# An antibody Fv against a bacterial DUF433 domain-containing protein

Target sequence: MPKALKNYISYNPSILSGNATVSGTRIPVDRVFSLVKQGYSTSSLEEEFPHVEPKKIQNLIAYLMRAGLDAYETSRKIQVTS

Starting Fv, numbered sequentially along each chain: VH: EVKLEESGGGLVQPGGSMKLSCVASGFTVNEYDMNWVRQSPEKGLEWVAEIYLWGGKVGTHYAESVKGRFTISRDDSKSSVYLQMNNLRPEDTGIYYCTREGEGTSAYWGQGTLVTVSA VL: DIVLTQSPASLAVSLGQRATISCRASESVKLFFDDFMNWFQQKPGQPPKLLIYSADNLHSGVPARFSGSGSGTDFSLNIHPMEEDDIAMYFCQQSLEYPVTFGGGTKLEIK

A model of the two together, with the target as the first chain:
Amino acid sequence: MPKALKNYISYNPSILSGNATVSGTRIPVDRVFSLVKQGYSTSSLEEEFPHVEPKKIQNLIAYLMRAGLDAYETSRKIQVTS
Amino acid sequence: EVKLEESGGGLVQPGGSMKLSCVASGFTVNEYDMNWVRQSPEKGLEWVAEIYLWGGKVGTHYAESVKGRFTISRDDSKSSVYLQMNNLRPEDTGIYYCTREGEGTSAYWGQGTLVTVSA
Amino acid sequence: DIVLTQSPASLAVSLGQRATISCRASESVKLFFDDFMNWFQQKPGQPPKLLIYSADNLHSGVPARFSGSGSGTDFSLNIHPMEEDDIAMYFCQQSLEYPVTFGGGTKLEIK
């Protein structure tokens, strides 16, 4: 895990019982990802969270895309070996 | 006001042990990534260790030069971070700073405590 | 490990002029849309003080005459106009990955 990933997602015991938040905010990561699943665009997310720096939203989406690509690669490798 | 005060440095012989303490005030220690960074004339600034929370679990990372010899820890009830240093070497000589993360890096520094490892 | 090379090792600048300090990383320090290069100032007998984080963001309380630029592997710290209070050592530092690493430092003086 790159050290810099902690700039985007935080686990603070005093916020949401230690559940993952967008770093520097009280916004649950799960809420952002749920809106992405509902088809929210990056600009719609920025409108939903107007007090969050737009670059944080953009970086969080890039993180989700990277995680999805990693999951796809894992799935492809399993399919190849069976 | 964020303050960090290191203590516990001094003179120690090679192979010896020492425990550094860092007392924090103005913030809750377990809410932030905490680090030890040392400085010497020969090696400059050198990151030593970090303690943090990730997914509800305590995580640590160490510089390769200290792995297996040093242990970072914290005591939330005493607002303190520690560095246990074992099997000390002359190359461990330097000023040891306690730091708190902010903006993704060491934004707050203590004044440092001098560790001298000499025969 | 990401090695940071600062240049020059020493720099003398006249009051009111521009000082430029360079830092080159052996590998990119970019993650997504951010560059994880930071700049610190250190005066004699004091700990380092954060000036610039994430390449070009001014830390709270730092004068606007400090600025940072660059991306990927090549970064610069600029001081304009140079003031006497700016006489110090300056260090770049990457916070992309472990181990966190620092540049060797640049000594800045008044010409």
């Amino acid at each position: 895990m790159p050290k810099a990933l902690k700039n985007y997602i935080s686990y603070n015991p005093s916020i949401l019982s230690g559940n993952a938040t967008v770093s520097g905010t009280r916004i649950p990561v799960d809420r952002v990802f749920s809106l992405v699943k509902q088809g929210y665009s990056t600009s719609s997310l920025e409108e939903e969270f107007p007090h969050v720096e737009p670059k944080k939203i953009q970086n969080l989406i890039a993180y989700l895309m990277r995680a999805g690509l990693d999951a796809y690669e894992t799935s492809r490798k399993i399919q190849v070996t069976s | 006001e964020v303050k960090l005060e290191e203590s516990g440095g001094g003179l120690v012989q090679p192979g010896g042990s020492m425990k550094l303490s860092c007392v924090a005030s103005g913030f809750t220690v377990n809410e932030y990534d905490m680090n030890w960074v040392r400085q010497s004339p020969e090696k400059g600034l050198e990151w030593v260790a970090e303690i943090y929370l990730w997914g509800g679990k305590v995580g640590t990372h160490y510089a390769e030069s200290v792995k297996g010899r040093f242990t970072i820890s914290r005591d939330d009830s005493k607002s303190s971070v520690y560095l246990q240093m074992n099997n000390l070497r002359p190359e461990d000589t330097g000023i040891y700073y306690c730091t708190r993360e902010g903006e993704g890096t060491s934004a707050y520094w203590g004044q440092g405590t001098l560790v001298t490892v000499s025969a | 490990d990401i090695v940071l090379t600062q240049s020059p090792a020493s720099l003398a600048v006249s009051l009111g002029q521009r000082a430029t300090i360079s830092c080159r990383a052996s590998e990119s320090v970019k993650l997504f849309f951010d560059d994880f290069m930071n700049w610190f100032q250190q005066k004699p007998g004091q700990p380092p003080k954060l000036l610039i984080y994430s390449a070009d963001n001014l830390h709270s309380g730092v004068p606007a005459r400090f600025s940072g630029s660059g991306s990927g592997t090549d970064f610069s710290l600029n001081i304009h106009p140079m003031e006497e209070d700016d006489i110090a050592m300056y260090f770049c530092q990457q916070s992309l990955e472990y181990p966190v690493t620092f540049g060797g430092g640049t000594k800045l003086e008044i010409k």

All structures here are computer models, and the binding outcomes are predictions drawn from them rather than measurements.

## The VL loops and the target's helices

The first mutant was VL L96F, and predicted binding held about steady. In CDR-L3, L96 had formed backbone-to-backbone hydrogen bonds with target K3 and A4; F96 kept the bond to A4. Main-chain bonding can survive a side-chain swap, which may explain the tolerance. The starting design remained the parent sequence.

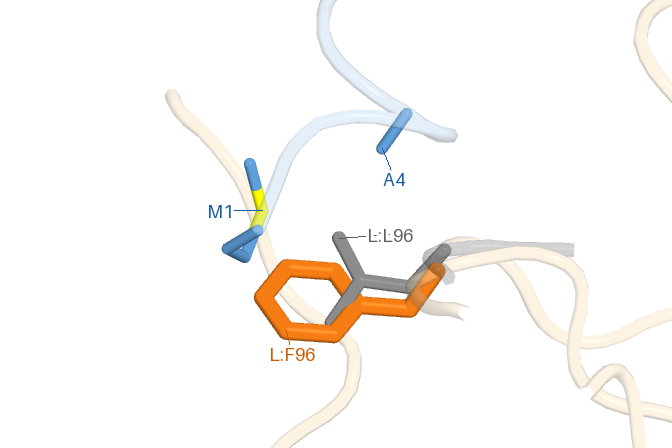
VL L96F with target M1 and A4, showing the old side chain in gray, the new in orange and target residues in blue. These views use one predicted model apiece and draw its polar contacts as dashes; only those that persist from model to model count as bonds in the text.

VL D34W yielded a far looser predicted binder. D34, in CDR-L1, had hydrogen-bonded to target Y8 and N59 and formed a salt bridge with K55. The mutant could not be placed reliably on the target, but a bulky, neutral indole seems a poor substitute for a small carboxylate among these polar partners.

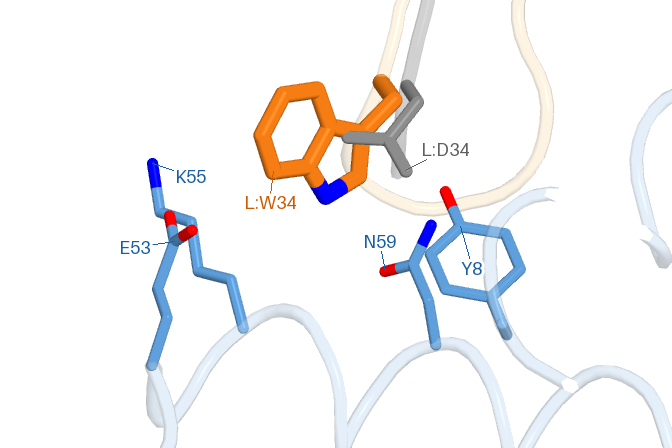
VL D34W with target Y8, K55 and N59.

Introducing VL F32L+F36L lowered the predicted affinity. In CDR-L1, F32 had nestled against target L5, Y8, A62, Y63 and R66, whereas L32 reached only N59 and A62. L36 kept the contact with target A4 but lost N7. Leucine probably covered less of these helices than the rings had, although the cost cannot be divided between the mutations.

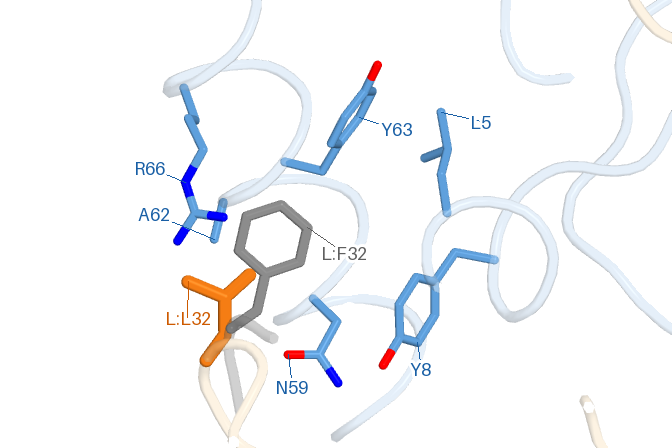
VL F32L with target L5, Y8, N59, A62, Y63 and R66.

For VH N30M + VL D34K, the computed verdict was much worse binding. VH N30, in CDR-H1, had only grazed target P13, while VL D34 had paired with target K55. No dependable complex emerged. Setting lysine against lysine is the likelier culprit, but neither mutation was tested alone.

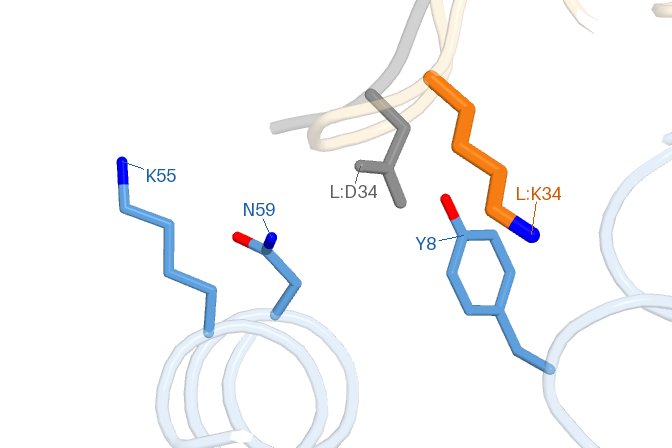
VL D34K with target Y8, K55 and N59.

The binder bearing VL F33G was predicted to engage the target far less tightly than the parent sequence. F33 had rested against target Q58 and N59, with backbone hydrogen bonds to K55 and N59. The mutant's position was uncertain. Glycine removes the ring and adds flexibility, so it may have both emptied the contact and loosened CDR-L1.

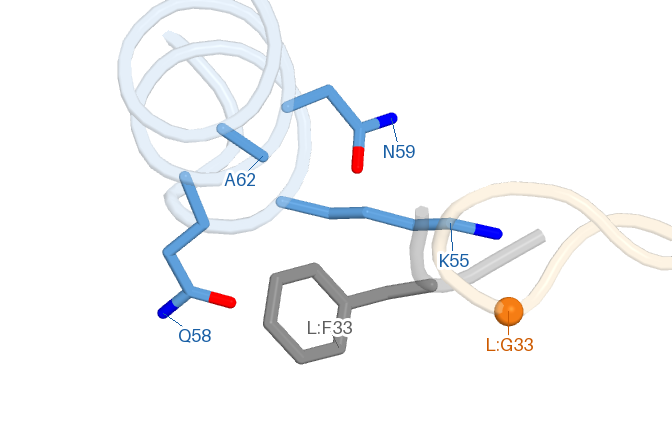
VL F33G with target K55, Q58, N59 and A62.

With VL D34Q, modeled binding dropped. Glutamine preserved the hydrogen bonds to target Y8 and N59 and leaned against Y8, but the K55 salt bridge disappeared. Neighboring VL L31 also lost target A4, and VL F32 lost L5 and Y8. Hydrogen bonding alone was apparently insufficient: aspartate's charge, and perhaps its shorter reach, seemed to matter.

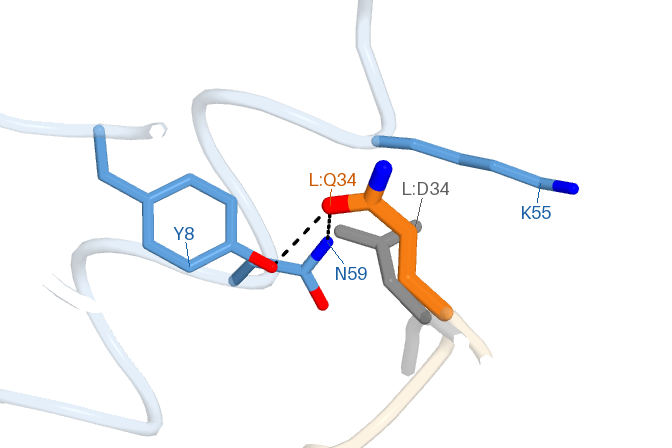
VL D34Q with target Y8, K55 and N59.

VL Y98R gave a looser predicted binder. In CDR-L3, Y98 had lain against target K3 and hydrogen-bonded to K6. Arginine kept the K3 contact and bonded to the backbone of target M1, but brought positive charge close to K6. The salt bridge between VH E50 and target K3 also vanished. Repulsion and the missing ring plausibly outweighed the gains.

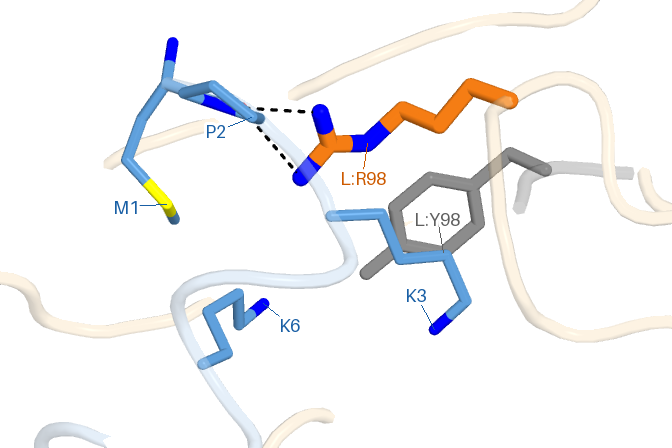
VL Y98R with target M1, K3 and K6.

Introducing VL Y98D sharply lowered the predicted affinity. An acid might seem suited to target K3 and K6, yet no trustworthy arrangement was found. Since both charges fared worse than tyrosine, this position probably benefits from a ring that can lie along the hydrocarbon stem of K3.

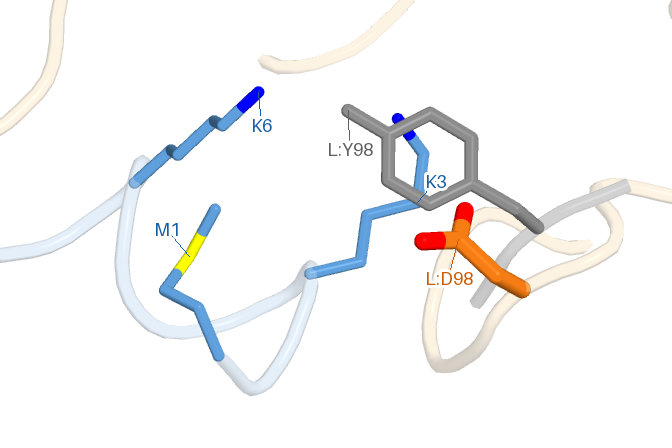
VL Y98D with target M1, K3 and K6.

The computed verdict on VL D34Y+S95V was greatly worsened binding. S95, in CDR-L3, had only brushed target K3 and A4, whereas D34 had linked target Y8, K55 and N59. The binding mode was left unresolved. Losing aspartate fits the earlier results, although valine may have contributed.

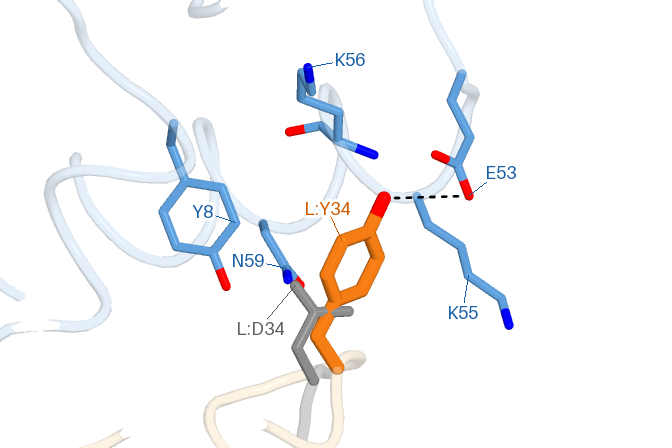
VL D34Y with target Y8, K55 and N59.

The VL F32Y mutant was expected to engage the target about as tightly as the parent sequence. Tyrosine retained the contacts with target Y8, A62, Y63 and R66, though both it and VL L31 lost L5. Keeping the ring apparently sufficed here, and the hydroxyl found no hydrogen-bonding partner on the target.

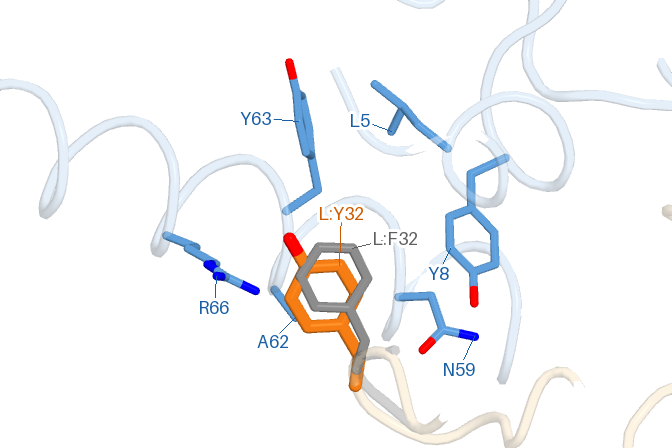
VL F32Y with target L5, Y8, N59, A62, Y63 and R66.

## CDR-H2 and the target loop around Y11

With VH G55F, predicted binding stayed about level. Glycine had scarcely reached target Y11, and phenylalanine settled against it. However, VH E31 lost target N12 and its hydrogen bond to S14, and VH L53 lost P13. The gain may have been offset along the same target loop. The parent sequence was still the starting design.

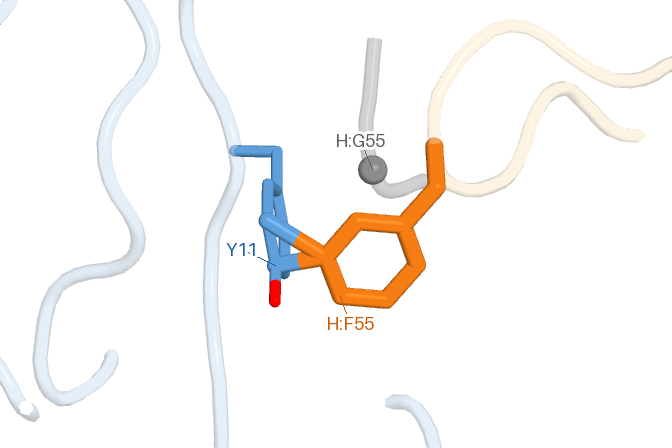
VH G55F with target Y11.

## The VL loops around target A4, Y8 and N59

VL F36H yielded a tighter predicted binder. F36 had touched target A4 and N7; histidine kept A4, gave up N7 and hydrogen-bonded to Y8. An imidazole offers both a flat ring and polar nitrogens, which probably suits a site between a methyl group and a tyrosine. This mutant became the parent sequence.

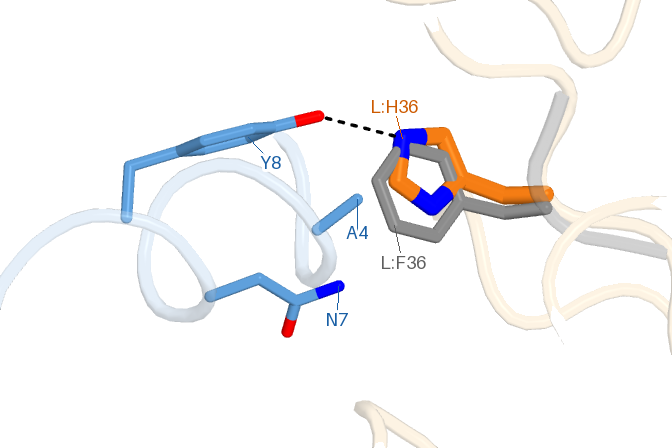
VL F36H with target A4, N7 and Y8.

Introducing VL S95T left the predicted affinity essentially unchanged. Like serine, threonine made only glancing contact with target K3 and A4, so its extra methyl group apparently had little to do. VL H36 gained a hydrogen bond to target N7 and contact with Y8, without evident benefit. The mutation was not kept.

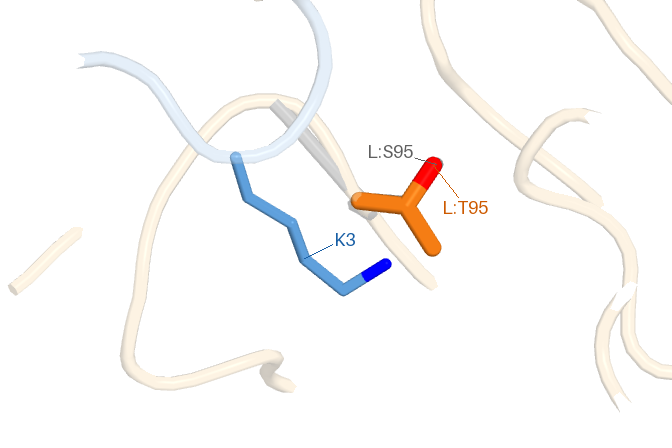
VL S95T with target K3.

For VL F33A+D34R, the computed verdict was far weaker binding. The pair removed the ring beside target Q58 and N59 and reversed the charge facing K55. The model offered no reliable placement. Both positions had already proved sensitive, so either mutation could have been responsible.

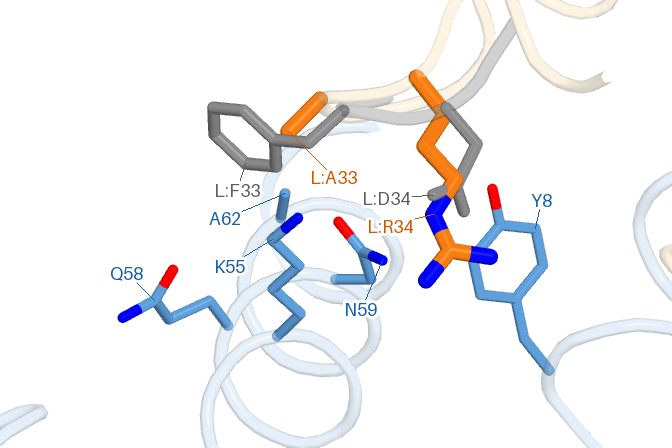
VL F33A+D34R with target Y8, K55, Q58, N59 and A62.

The binder bearing VL F32Y, now alongside H36, was predicted to engage the target less tightly than the parent sequence. Y32 kept target A62 and Y63 and gained N59, but lost L5, Y8 and R66. With F36 present, the same mutation had retained Y8 and R66 and been neutral. Its effect may therefore depend on the rest of the loop, so F32 stayed.

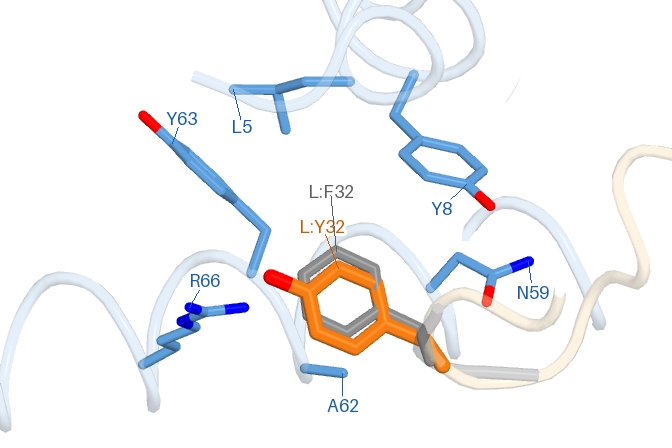
VL F32Y with target L5, Y8, N59, A62, Y63 and R66.

## The VH loops around target K6

With VH D33F+W54Y, modeled binding rose. In CDR-H1, D33 had formed a salt bridge with target K6; F33 lay against that lysine instead. In CDR-H2, Y54 preserved tryptophan's contacts with target K6, I9 and Y11 and added a hydrogen bond to the I9 backbone. VH E50 also lost its bridge to K6, and VH E31 lost target N12 and S14. Aromatic enclosure of the lysine and the new bond may have more than compensated, but neither mutation can be credited alone. Both were kept.

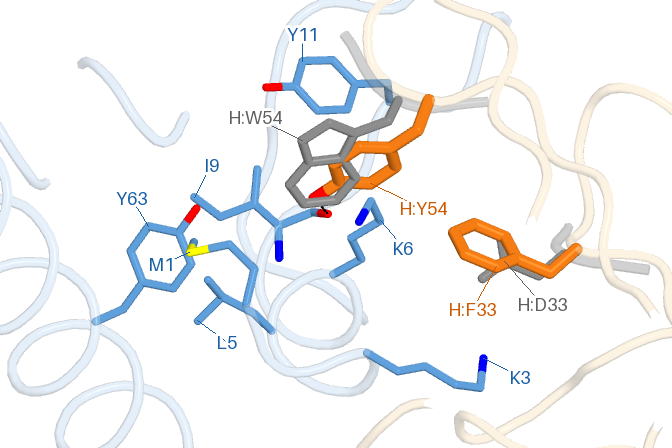
VH D33F+W54Y with target K6, I9 and Y11.

The best design thus combined VH D33F+W54Y with VL F36H. It was predicted to bind far better than the starting Fv, with a confidently modeled interface.

Final sequence: VH: EVKLEESGGGLVQPGGSMKLSCVASGFTVNEYFMNWVRQSPEKGLEWVAEIYLYGGKVGTHYAESVKGRFTISRDDSKSSVYLQMNNLRPEDTGIYYCTREGEGTSAYWGQGTLVTVSA VL: DIVLTQSPASLAVSLGQRATISCRASESVKLFFDDHMNWFQQKPGQPPKLLIYSADNLHSGVPARFSGSGSGTDFSLNIHPMEEDDIAMYFCQQSLEYPVTFGGGTKLEIK

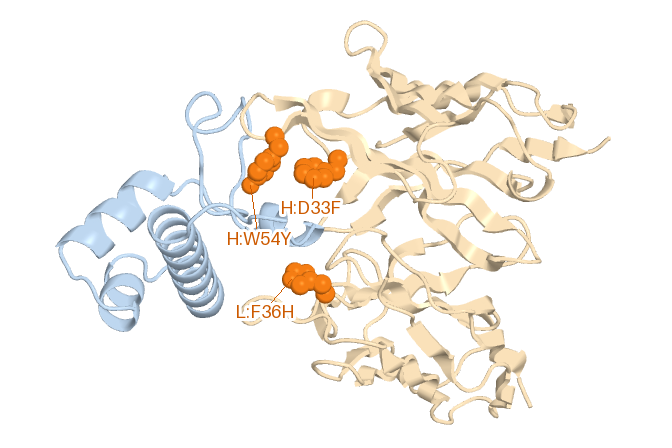
The final complex, with the target in pale blue, the binder in pale orange and side chains differing from the start as orange spheres.

## What this target wants from a binder

The predictions favor a CDR-L1 closely fitted to the target's helices. They call for phenylalanine at VL 32, facing target L5, Y8, A62, Y63 and R66, and at VL 33, facing Q58 and N59. Aspartate at VL 34 links target Y8, K55 and N59, and every mutant replacing it fared worse. At VL 36, histidine is preferred for its apparent ability to meet target A4 while hydrogen-bonding to Y8.

The target's nearby lysines appear to suit different partners. In the best model, K3 paired with VH E50 and E101 and lay against VL Y98 and V100. K6 sat among VH F33, Y52 and Y54, with the last also bonding to the target backbone at I9.

The predictions argue against bulk or lost negative charge at VL 34, tiny residues at VL 33, either charge at VL 98, and leucine at both VL 32 and 36. Tyrosine at VL 32 is disfavored once H36 is present. The larger side chains tried at VL 95, VL 96 and VH 55 offered no predicted gain.